Biochemist: The target is tRNA(adenine(34)) deaminase from Haloferax, possibly just one domain of it: MTAPTFDEYDHDAHLRETFELAREAAARGDELFGSVLVRDDTVIMSDSNREITDDDIRRHPELHLAYRACREFDPDERASMVMYTSTEPCPMCAGGMTTAGFGQIVYSVGSDEIAAFTGNEPVVWSTEILAGVSDVVGPLLNEEGRQIHREYDW

The starting design is a 69-residue minibinder: DDDDDDDAEEEFERLSRRLVRFAKFLPKNPKDEEDEAIQKEFFDFIDAINDYRKEHGISRKSKFYLFFY

This is the structural model for those sequences.
Amino acid sequence: MTAPTFDEYDHDAHLRETFELAREAAARGDELFGSVLVRDDTVIMSDSNREITDDDIRRHPELHLAYRACREFDPDERASMVMYTSTEPCPMCAGGMTTAGFGQIVYSVGSDEIAAFTGNEPVVWSTEILAGVSDVVGPLLNEEGRQIHREYDW
Amino acid sequence: DDDDDDDAEEEFERLSRRLVRFAKFLPKNPKDEEDEAIQKEFFDFIDAINDYRKEHGISRKSKFYLFFY
Repeated sequence: MTAPTFDEYDHDAHLRETFELAREAAARGDELFGSVLVRDDTVIMSDSNREITDDDIRRHPELHLAYRACREFDPDERASMVMYTSTEPCPMCAGGMTTAGFGQIVYSVGSDEIAAFTGNEPVVWSTEILAGVSDVVGPLLNEEGRQIHREYDW
Repeated sequence: DDDDDDDAEEEFERLSRRLVRFAKFLPKNPKDEEDEAIQKEFFDFIDAINDYRKEHGISRKSKFYLFFY
């Protein structure tokens, strides 16, 4: 058999890693978000949100990983990758991921659920921005993902 | 002028809306050689918004919902 298809990846394990990264961000004083970039079912990069502690809107983990991937890998290589993220990407991050052209995006907690926690409404959906570029899959492990947000003081 | 804070907030909202439009209309096939230029323009625009935000003291608690919740 050749390289595994995205559906053969261990989505649960990779999402659980994003939950731990999200908890690390929250413990540091940043917002509760974590992401990993995976190729051939192996995590090759990870990040947690540092927007507050770095005072830098570019430190959303999805955007930061997309930026790094654009610099380190060719478009064909990036198309063979899956980004796992604890929370559905915001429009800024979805734009960065569109430029990266990842094959699949997998999230646990959707934008509608975050809106319920924060009291804010989503402006535009990541699926609108990523349509035709990446296969967006979610929610997965939704109850586990929601649990970390219930523990977080919004 | 006493309206400077309102002007900066309004401009930040305008820039944020442009960023969302930029994101929505990015090329769907990022493998073309032109895509490097478009990628740079998109990331440069985010850099500029971040610089503007810092320069004018735009709070994270202002109306940033165009980026996230």

Where do they meet?

Structural biologist: The binder's two helices and its loops cover a largely hydrophobic target surface that includes Leu63, Tyr67, Pro91, Met92, Gly95, Val124 and Ile129. Beside it lie the target's charged Glu51, Asp55, Asp56 and Arg58. Every structure and outcome here is computed, with no affinity measured. Each round mutates the binder and is compared with the working design, the best so far.

Biochemist: The first round is Leu26→Asp/Phe42→Gly/Asp47→Gly/Arg60→Gln. What do those residues do?

Structural biologist: Loop residue Leu26 covers target Gly95, Thr98 and Thr99, and Phe42, in helix 2, also lies on Gly95. Asp47 and Arg60 form salt bridges with target Arg58 and Glu51, respectively. Predicted binding is far weaker, with no reliable placement of the binder. Lost packing, lost charge pairs and helix-loosening glycines could all contribute.

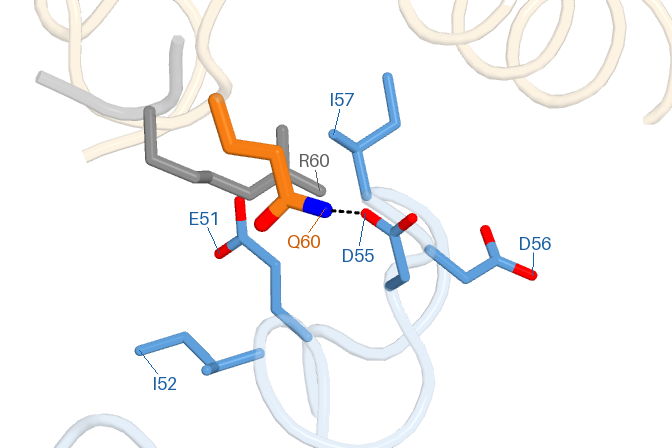
Arg60→Gln near target Glu51, Asp55 and Ile57, with the old side chain gray, the new one orange and target residues blue. Only one of the repeated predictions is pictured each time, with dashes for its possible hydrogen bonds; the text counts only contacts that most of the models share.

Biochemist: What about Ala23→Leu, in helix 1?

Structural biologist: Ala23 touches target Ile129. The mutation is predicted to be tolerated, without gain. Leucine also reaches target Pro91, but binder Ile46 loses some packing, which may offset that. We keep alanine.

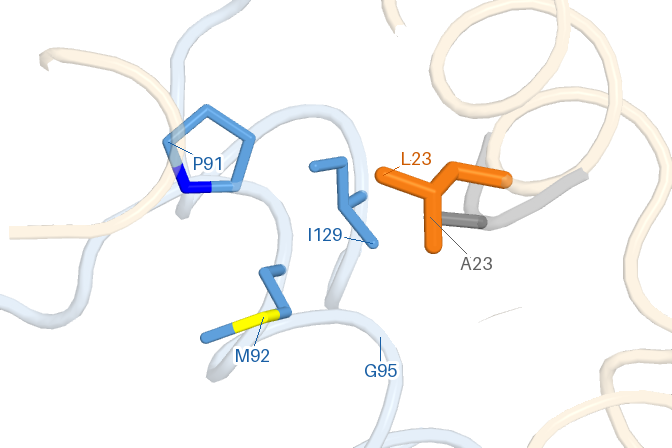
Ala23→Leu with target Pro91 and Ile129.

Biochemist: And Leu26→Phe/Asp47→Glu/Leu66→Met/Phe68→His?

Structural biologist: Leu26 covers the target's Gly95 patch and Asp47 pairs with its Arg58. In the binder's tail, Leu66 touches target Val123, while Phe68 grazes the area around Glu31. Predicted binding is about the same, so nothing is adopted. Glu47 and Met66 retain their partners, His68 hydrogen-bonds to target Glu31, and Phe26 has no consistent contact. Largely preserving the chemistry may explain the tie.

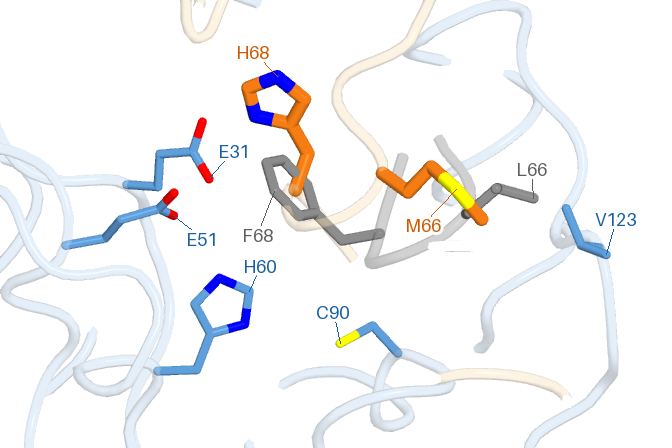
Phe68→His/Leu66→Met with target Glu31, His60 and Val123.

Biochemist: How does Lys24→Arg/Asp47→Pro/Ile49→Val fare?

Structural biologist: Lys24 rests on target Val124, Asp47 pairs with Arg58, and Ile49 brushes Ile57. This variant underperforms badly in silico. Arg24 adds a salt bridge to target Glu128, but Pro47 merely touches Arg58 and Val49 loses contact. Proline is my main suspect, since it removes a charge pair and probably distorts helix 2.

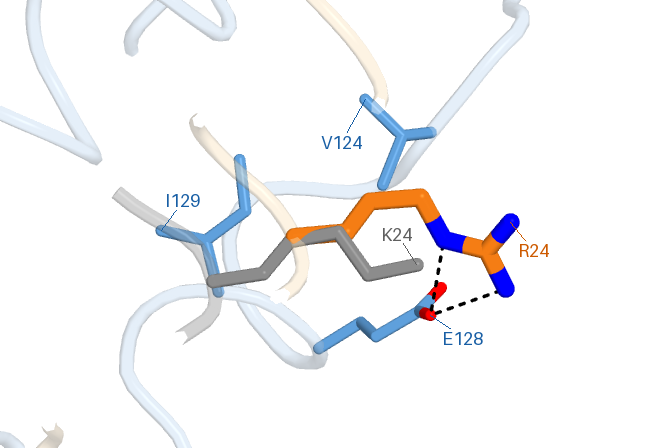
Lys24→Arg with target Val124 and Glu128.

Biochemist: Take Lys31→Ala/Phe42→Tyr/Phe43→Leu/Arg60→Ala.

Structural biologist: Lys31, in a loop, has no regular partner. Phe42 lies on target Gly95, Phe43 on Leu63, Tyr67 and Gly96, and Arg60 pairs with Glu51. The set is predicted to be neutral and is left behind. Tyr42 stays on Gly95 and hydrogen-bonds to the target's Met92 backbone, while Leu43 keeps only Tyr67. Ala31 meets target Pro75, and Ala60 touches Glu51 and Asp55. Gains and losses may cancel.

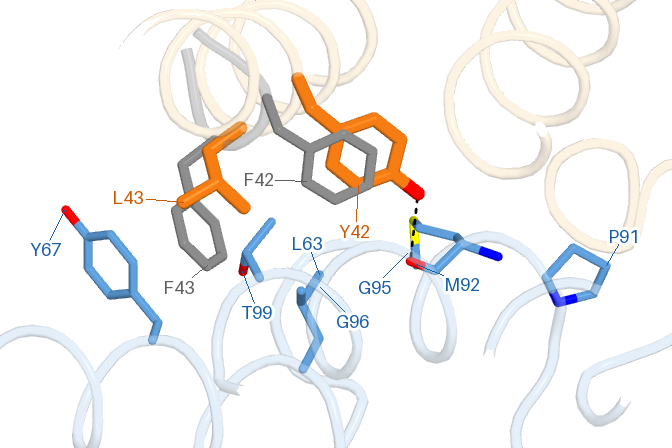
Phe42→Tyr/Phe43→Leu with target Tyr67, Met92 and Gly95.

Biochemist: What happens with Leu26→Phe/Phe42→Glu/Ile49→Leu/Leu66→Phe?

Structural biologist: Leu26 and Phe42 share target Gly95, Ile49 skims Ile57, and Leu66 meets Val123. Predicted binding is much weaker, and no dependable complex emerges. Phe26 was tolerated in another combination, so suspicion falls more on Glu42, which would put a charge where a ring covered the target's backbone.

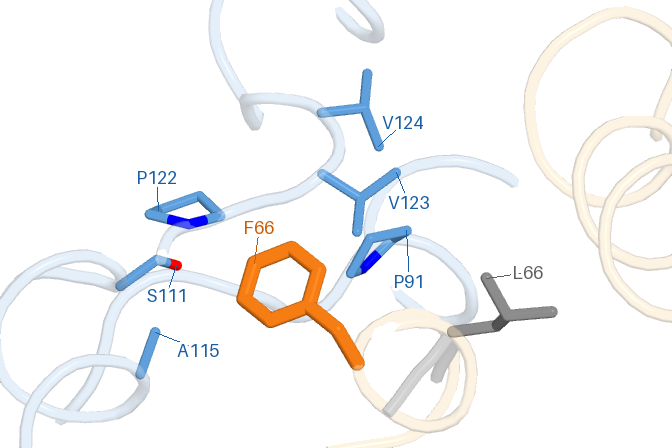
Leu66→Phe near target Pro122, Val123 and Val124.

Biochemist: And Leu26→Phe/Gln39→Ile/Phe43→His/Arg53→Leu?

Structural biologist: Leu26 and helix 2's Gln39 both touch target Thr99, and Phe43 sits against Leu63 and Tyr67. Arg53, further along that helix, binds target Asp55 by both charge and backbone hydrogen bonding, and leans on Ile57. The combination is predicted to be severely damaging, leaving the pose uncertain. Leucine cannot make arginine's polar bonds, a plausible but unisolated cause.

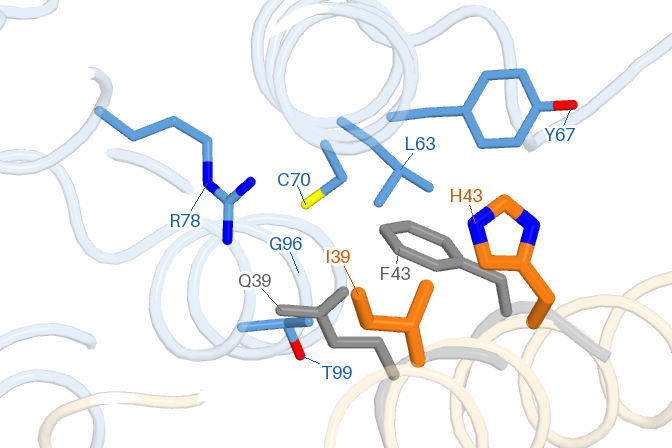
Phe43→His/Gln39→Ile with target Leu63, Tyr67 and Thr99.

Biochemist: What of Lys28→Glu/Phe42→Lys/Phe67→Leu?

Structural biologist: Loop residue Lys28 hydrogen-bonds to the target's Ile129 backbone and touches Val133. Phe42 covers target Gly95, and Phe67 meets Met92. In silico, the variant underperforms by a wide margin. The binder shifts: Leu67 finds target Pro91 and the Met92 backbone, but Glu28 only skims Thr99 and Lys42 has no lasting contact. Glutamate cannot donate lysine's hydrogen bond, and a charge at 42 again looks unsuitable.

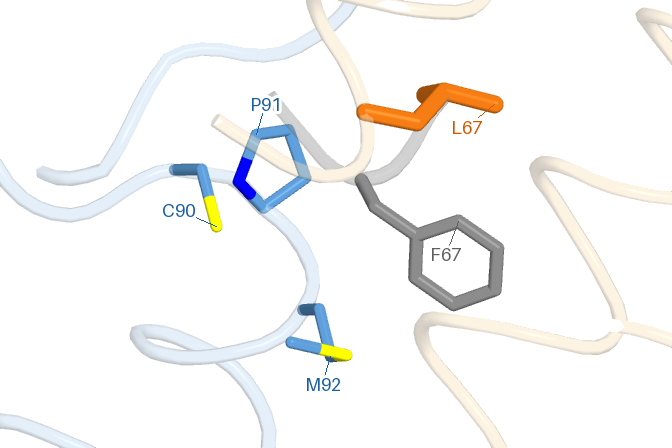
Phe67→Leu with target Cys90, Pro91 and Met92.

Biochemist: How about Phe43→Glu/Leu66→Glu/Phe67→Ile?

Structural biologist: These hydrophobic residues cover the target's Leu63 and Tyr67 patch, Val123 and Met92, respectively. Predicted binding is essentially unchanged, and the working design stays. Glu43 still touches target Tyr67, while Glu66 and Ile67 make only glancing contact. The contacts don't explain why this costs so little.

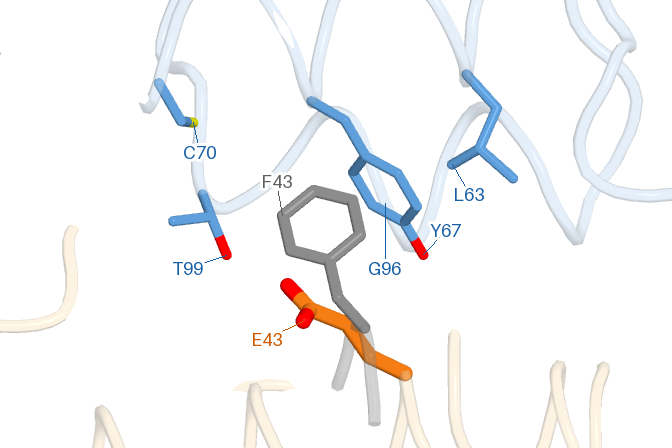
Phe43→Glu with target Leu63, Tyr67 and Gly96.

Biochemist: And Phe43→Trp by itself?

Structural biologist: Phe43 lies against target Leu63, Tyr67 and Gly96. Predicted binding is stronger, making this the working design. Tryptophan keeps those partners, reaches target Ala66 and hydrogen-bonds to Thr99. Its larger ring probably fills the site better, while its NH offers a donor that phenylalanine lacks.

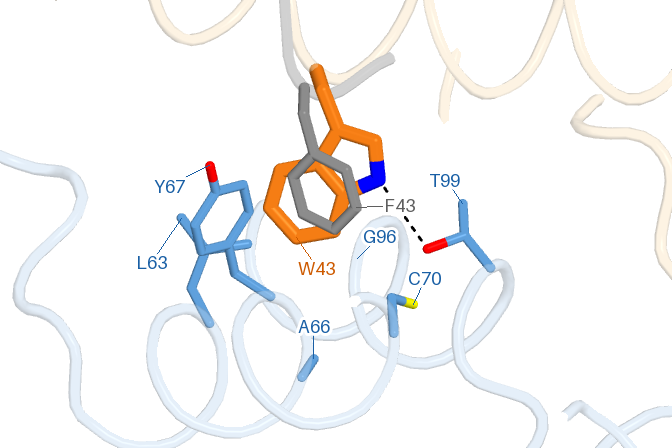
Phe43→Trp with target Leu63, Ala66, Tyr67 and Thr99.

Biochemist: What does Lys24→Phe/Arg60→His/Phe67→Trp/Tyr69→Gln do?

Structural biologist: In the new working design, Lys24 grazes target Val124, Arg60 pairs with Glu31 and Glu51, Phe67 touches Val123, and Tyr69 makes backbone hydrogen bonds with target His60 and Cys90. The set is predicted to be tolerated, but isn't kept. The binder's new histidine hydrogen-bonds to target Glu51 and Asp55, while Phe24 meets Glu128, Trp67 meets Met92 and Gln69 meets Val123. The tail seems able to swap partners cheaply.

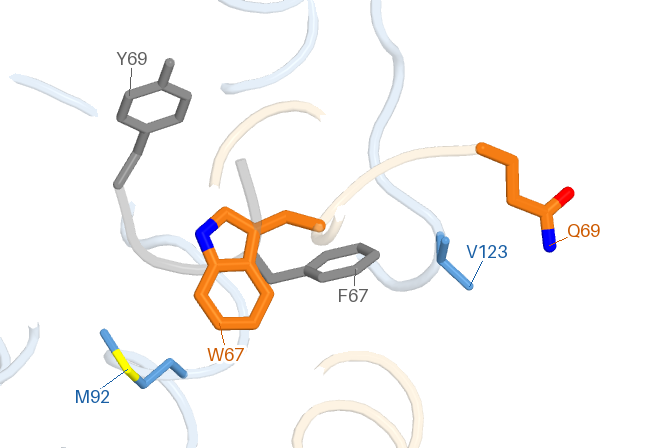
Tyr69→Gln/Phe67→Trp with target Met92 and Val123, the old binder overlaid on the new pose.

Biochemist: Consider Ala23→Glu/Phe42→Lys/Arg53→Ile/Lys63→Gln.

Structural biologist: Ala23 touches target Ile129, Phe42 covers Gly95, and Arg53 holds Asp55 and Ile57. The binder's Lys63, in a loop, has no fixed partner. Predicted binding is far weaker, with no trustworthy pose. Charges at two nonpolar contacts and the removal of Arg53 are all plausible causes.

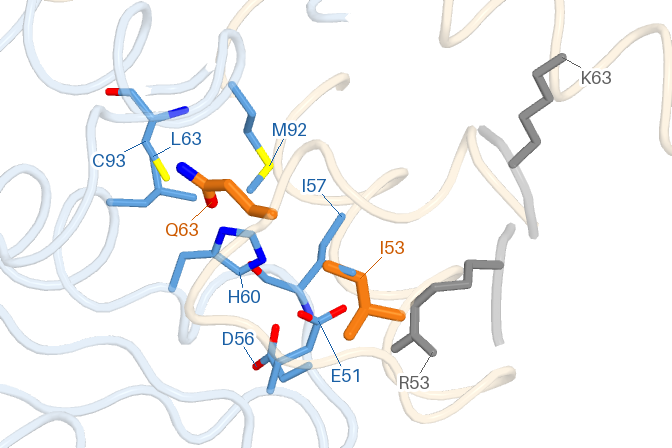
Arg53→Ile/Lys63→Gln near target Glu51, Asp56 and Ile57, the variant overlaid on the earlier design's pose.

Biochemist: What about Phe68→Arg alone?

Structural biologist: Phe68 now rests on target Met92, and its backbone hydrogen-bonds to target His60. The mutation is predicted to be neutral, so it isn't adopted. Arginine only brushes target Glu31, Cys90 and Asn120, but neighbouring binder residues gain contacts, perhaps compensating.

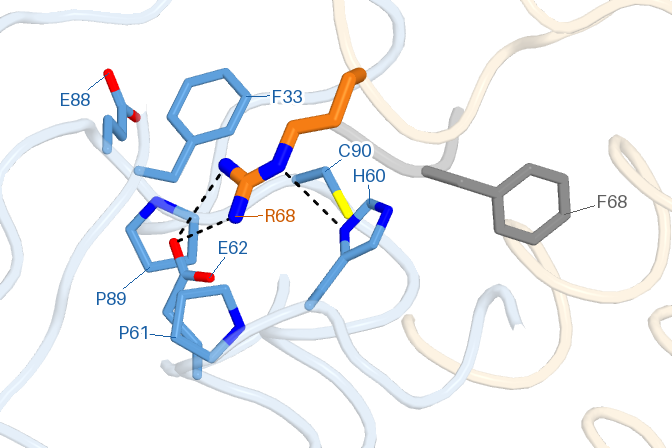
Phe68→Arg near target Phe33, His60 and Cys90, the old binder overlaid on the new pose.

Biochemist: And Leu26→Gln alone?

Structural biologist: Leu26 sits on target Gly95 and Thr98. The mutation is predicted to be very damaging, even though glutamine keeps Thr98 and hydrogen-bonds to the Gly95 backbone. Nearby, binder Lys28 loses its bond to the target's Ala131 backbone. That suggests the spot prefers a nonpolar side chain, as burying an amide costs it its bonds to water.

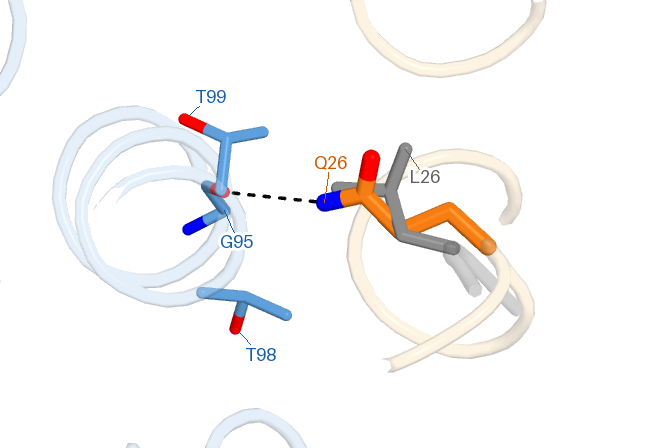
Leu26→Gln with target Gly95, Thr98 and Thr99.

Biochemist: How does Leu26→His/Gln39→Leu/Phe68→His compare?

Structural biologist: Leu26 covers target Gly95 and Thr98, Gln39 touches Thr99, and Phe68 contacts Met92 and His60. It underperforms in silico. His26 hydrogen-bonds to target Gly95 and Thr98, Leu39 keeps Thr99, and His68 rests on target His60. Binder Lys28 loses its bonds to the target backbone. Polarity at 26 may again be responsible, though it isn't isolated here.

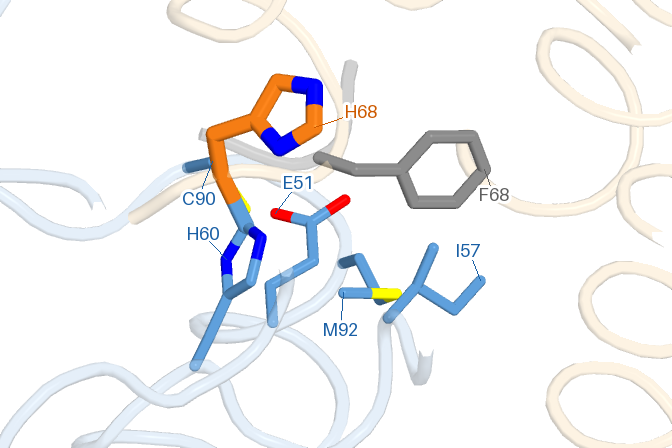
Phe68→His with target His60, Cys90 and Met92.

Biochemist: And Lys28→Leu/Asn50→Met/Arg60→Ile/Phe67→Leu?

Structural biologist: Lys28 bonds to the backbone of target Ile129 and Ala131, and Asn50, in helix 2, to Asp56 and the Ile57 backbone. Arg60 pairs with target Glu31 and Glu51, and Phe67 touches Val123. Predicted binding is weaker. Met50 and Ile60 still lie against the target's Asp56 and Ile57, while Leu28 hardly makes contact and Leu67 has none that persists. Packing apparently cannot replace those polar bonds.

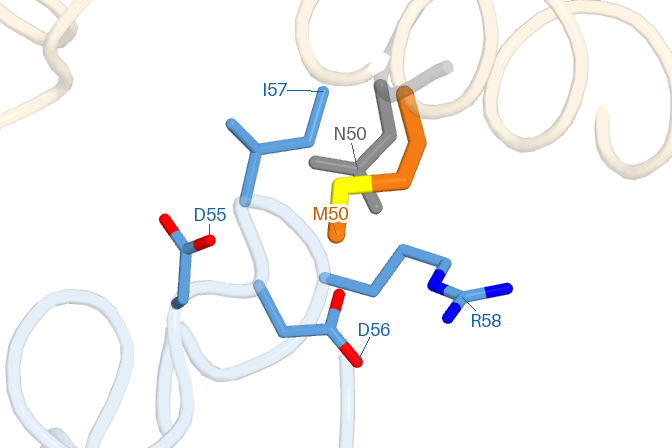
Asn50→Met with target Asp56 and Ile57.

Biochemist: What about Ser16→Tyr/Phe67→Ile/Phe68→Arg?

Structural biologist: Ser16, in helix 1, has no regular partner. Phe67 touches target Val123, and Phe68 contacts Met92 and His60. This variant outperforms the working design in silico and replaces it. Tyr16 takes over target Val123, Ile67 moves onto Met92, and Arg68 makes only light contact. Since Arg68 alone was neutral, the new hydrophobic arrangement may be what helps, but no single mutation can be credited.

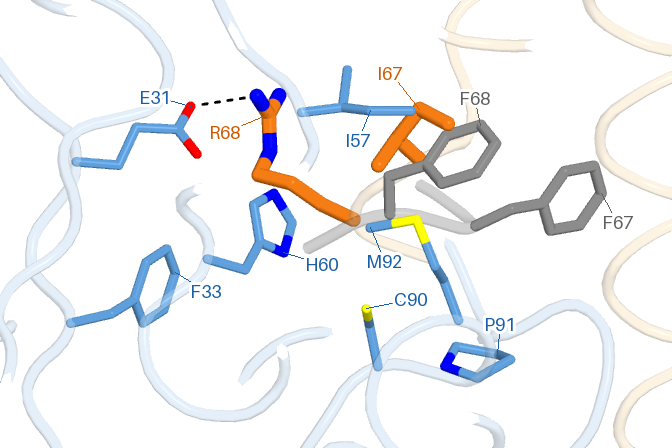
Phe68→Arg/Phe67→Ile with target Phe33, His60, Cys90 and Met92.

Biochemist: And Arg60→Ile on its own?

Structural biologist: Arg60 currently pairs with target Glu31 and touches Ile52. The mutation is predicted to be damaging. Isoleucine settles against target Glu51 and Ile57, without a salt bridge. Alanine and histidine were tolerated in combinations, so the trouble may be a bulky nonpolar group among acidic residues as much as the missing charge.

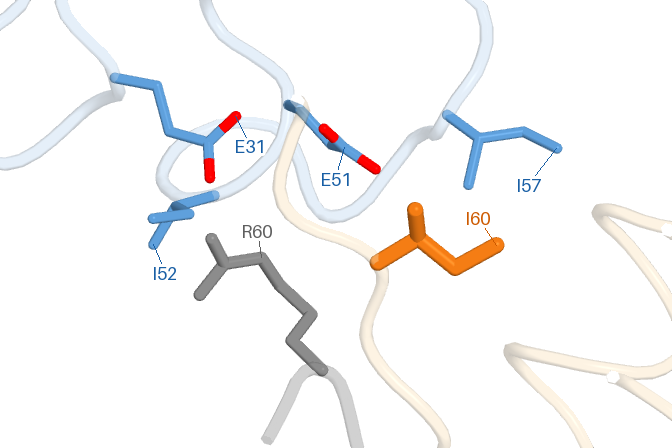
Arg60→Ile with target Glu31, Glu51, Ile52 and Ile57.

Biochemist: What does Asp3→Glu/Asp5→Met/Asp6→Glu/Gln39→Val give?

Structural biologist: The aspartates, at the start of helix 1, make no consistent target contact, and Gln39 touches target Thr99. The set is predicted to be advantageous and becomes the working design. Val39 keeps Thr99, the other replacements remain without partners, and binder Tyr69 gains a backbone hydrogen bond with target Val123. The contacts explain little, although glutamate and methionine favor helices more than aspartate does.

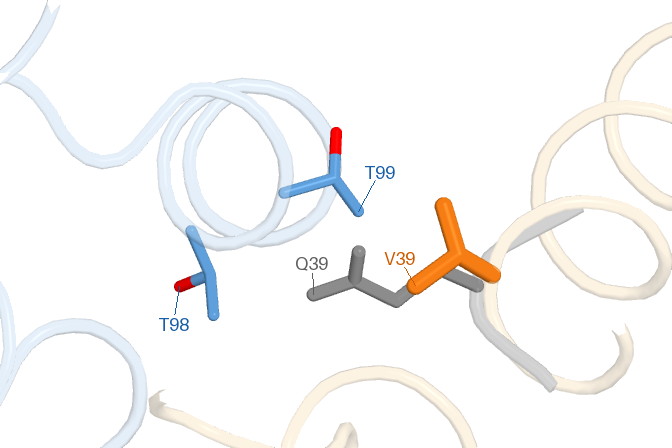
Gln39→Val with target Thr98 and Thr99.

Biochemist: Which design is best overall?

Structural biologist: It carries Asp3→Glu/Asp5→Met/Asp6→Glu/Ser16→Tyr/Gln39→Val/Phe43→Trp/Phe67→Ile/Phe68→Arg. Its modelled interface is confident, and its predicted binding is far stronger than the starting design's.

Its sequence is: DDEDMEDAEEEFERLYRRLVRFAKFLPKNPKDEEDEAIVKEFWDFIDAINDYRKEHGISRKSKFYLIRY

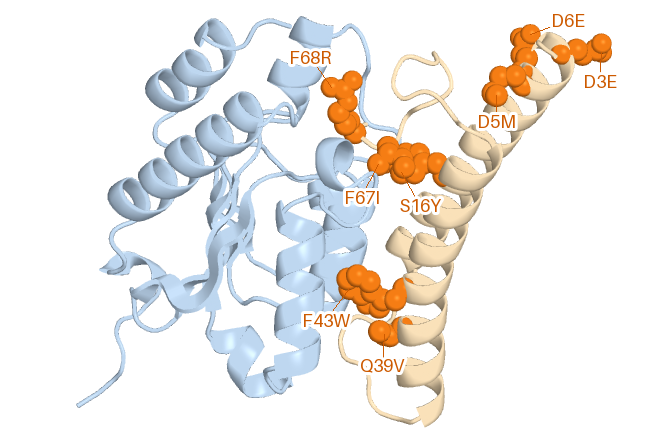
The whole final complex, with the target pale blue, the binder pale orange and side chains that differ from the start as orange spheres.

Biochemist: So what does this target want from a binder?

Structural biologist: The predictions favor a hydrophobic centre with polar bonds around it. The clearest single-mutation evidence supports binder Leu26 over target Gly95 and Thr98, and Trp43 against target Leu63 and Tyr67, with its hydrogen bond to Thr99. Position 42 appears to need an aromatic ring over target Gly95. Binder Leu19, Val20, Ala23 and Ile46 complete the nonpolar face. Tyr16, Val39 and Ile67 suit it too, though each arrived with other mutations.

Around the edge, the models favor binder Lys28 bonding to the target backbone, an acid at 47 for target Arg58, and Asn50 and Arg53 against the target's Asp55 to Ile57 loop, all on evidence from combined mutations. Arg60 suits the target's Glu31 and Glu51, while tail positions 66 to 69 are fairly forgiving. The predictions argue against polar residues at 26, glycine or a charge at 42, glycine or proline at 47, and bulky nonpolar replacements for the polar edge, most clearly isoleucine at 60.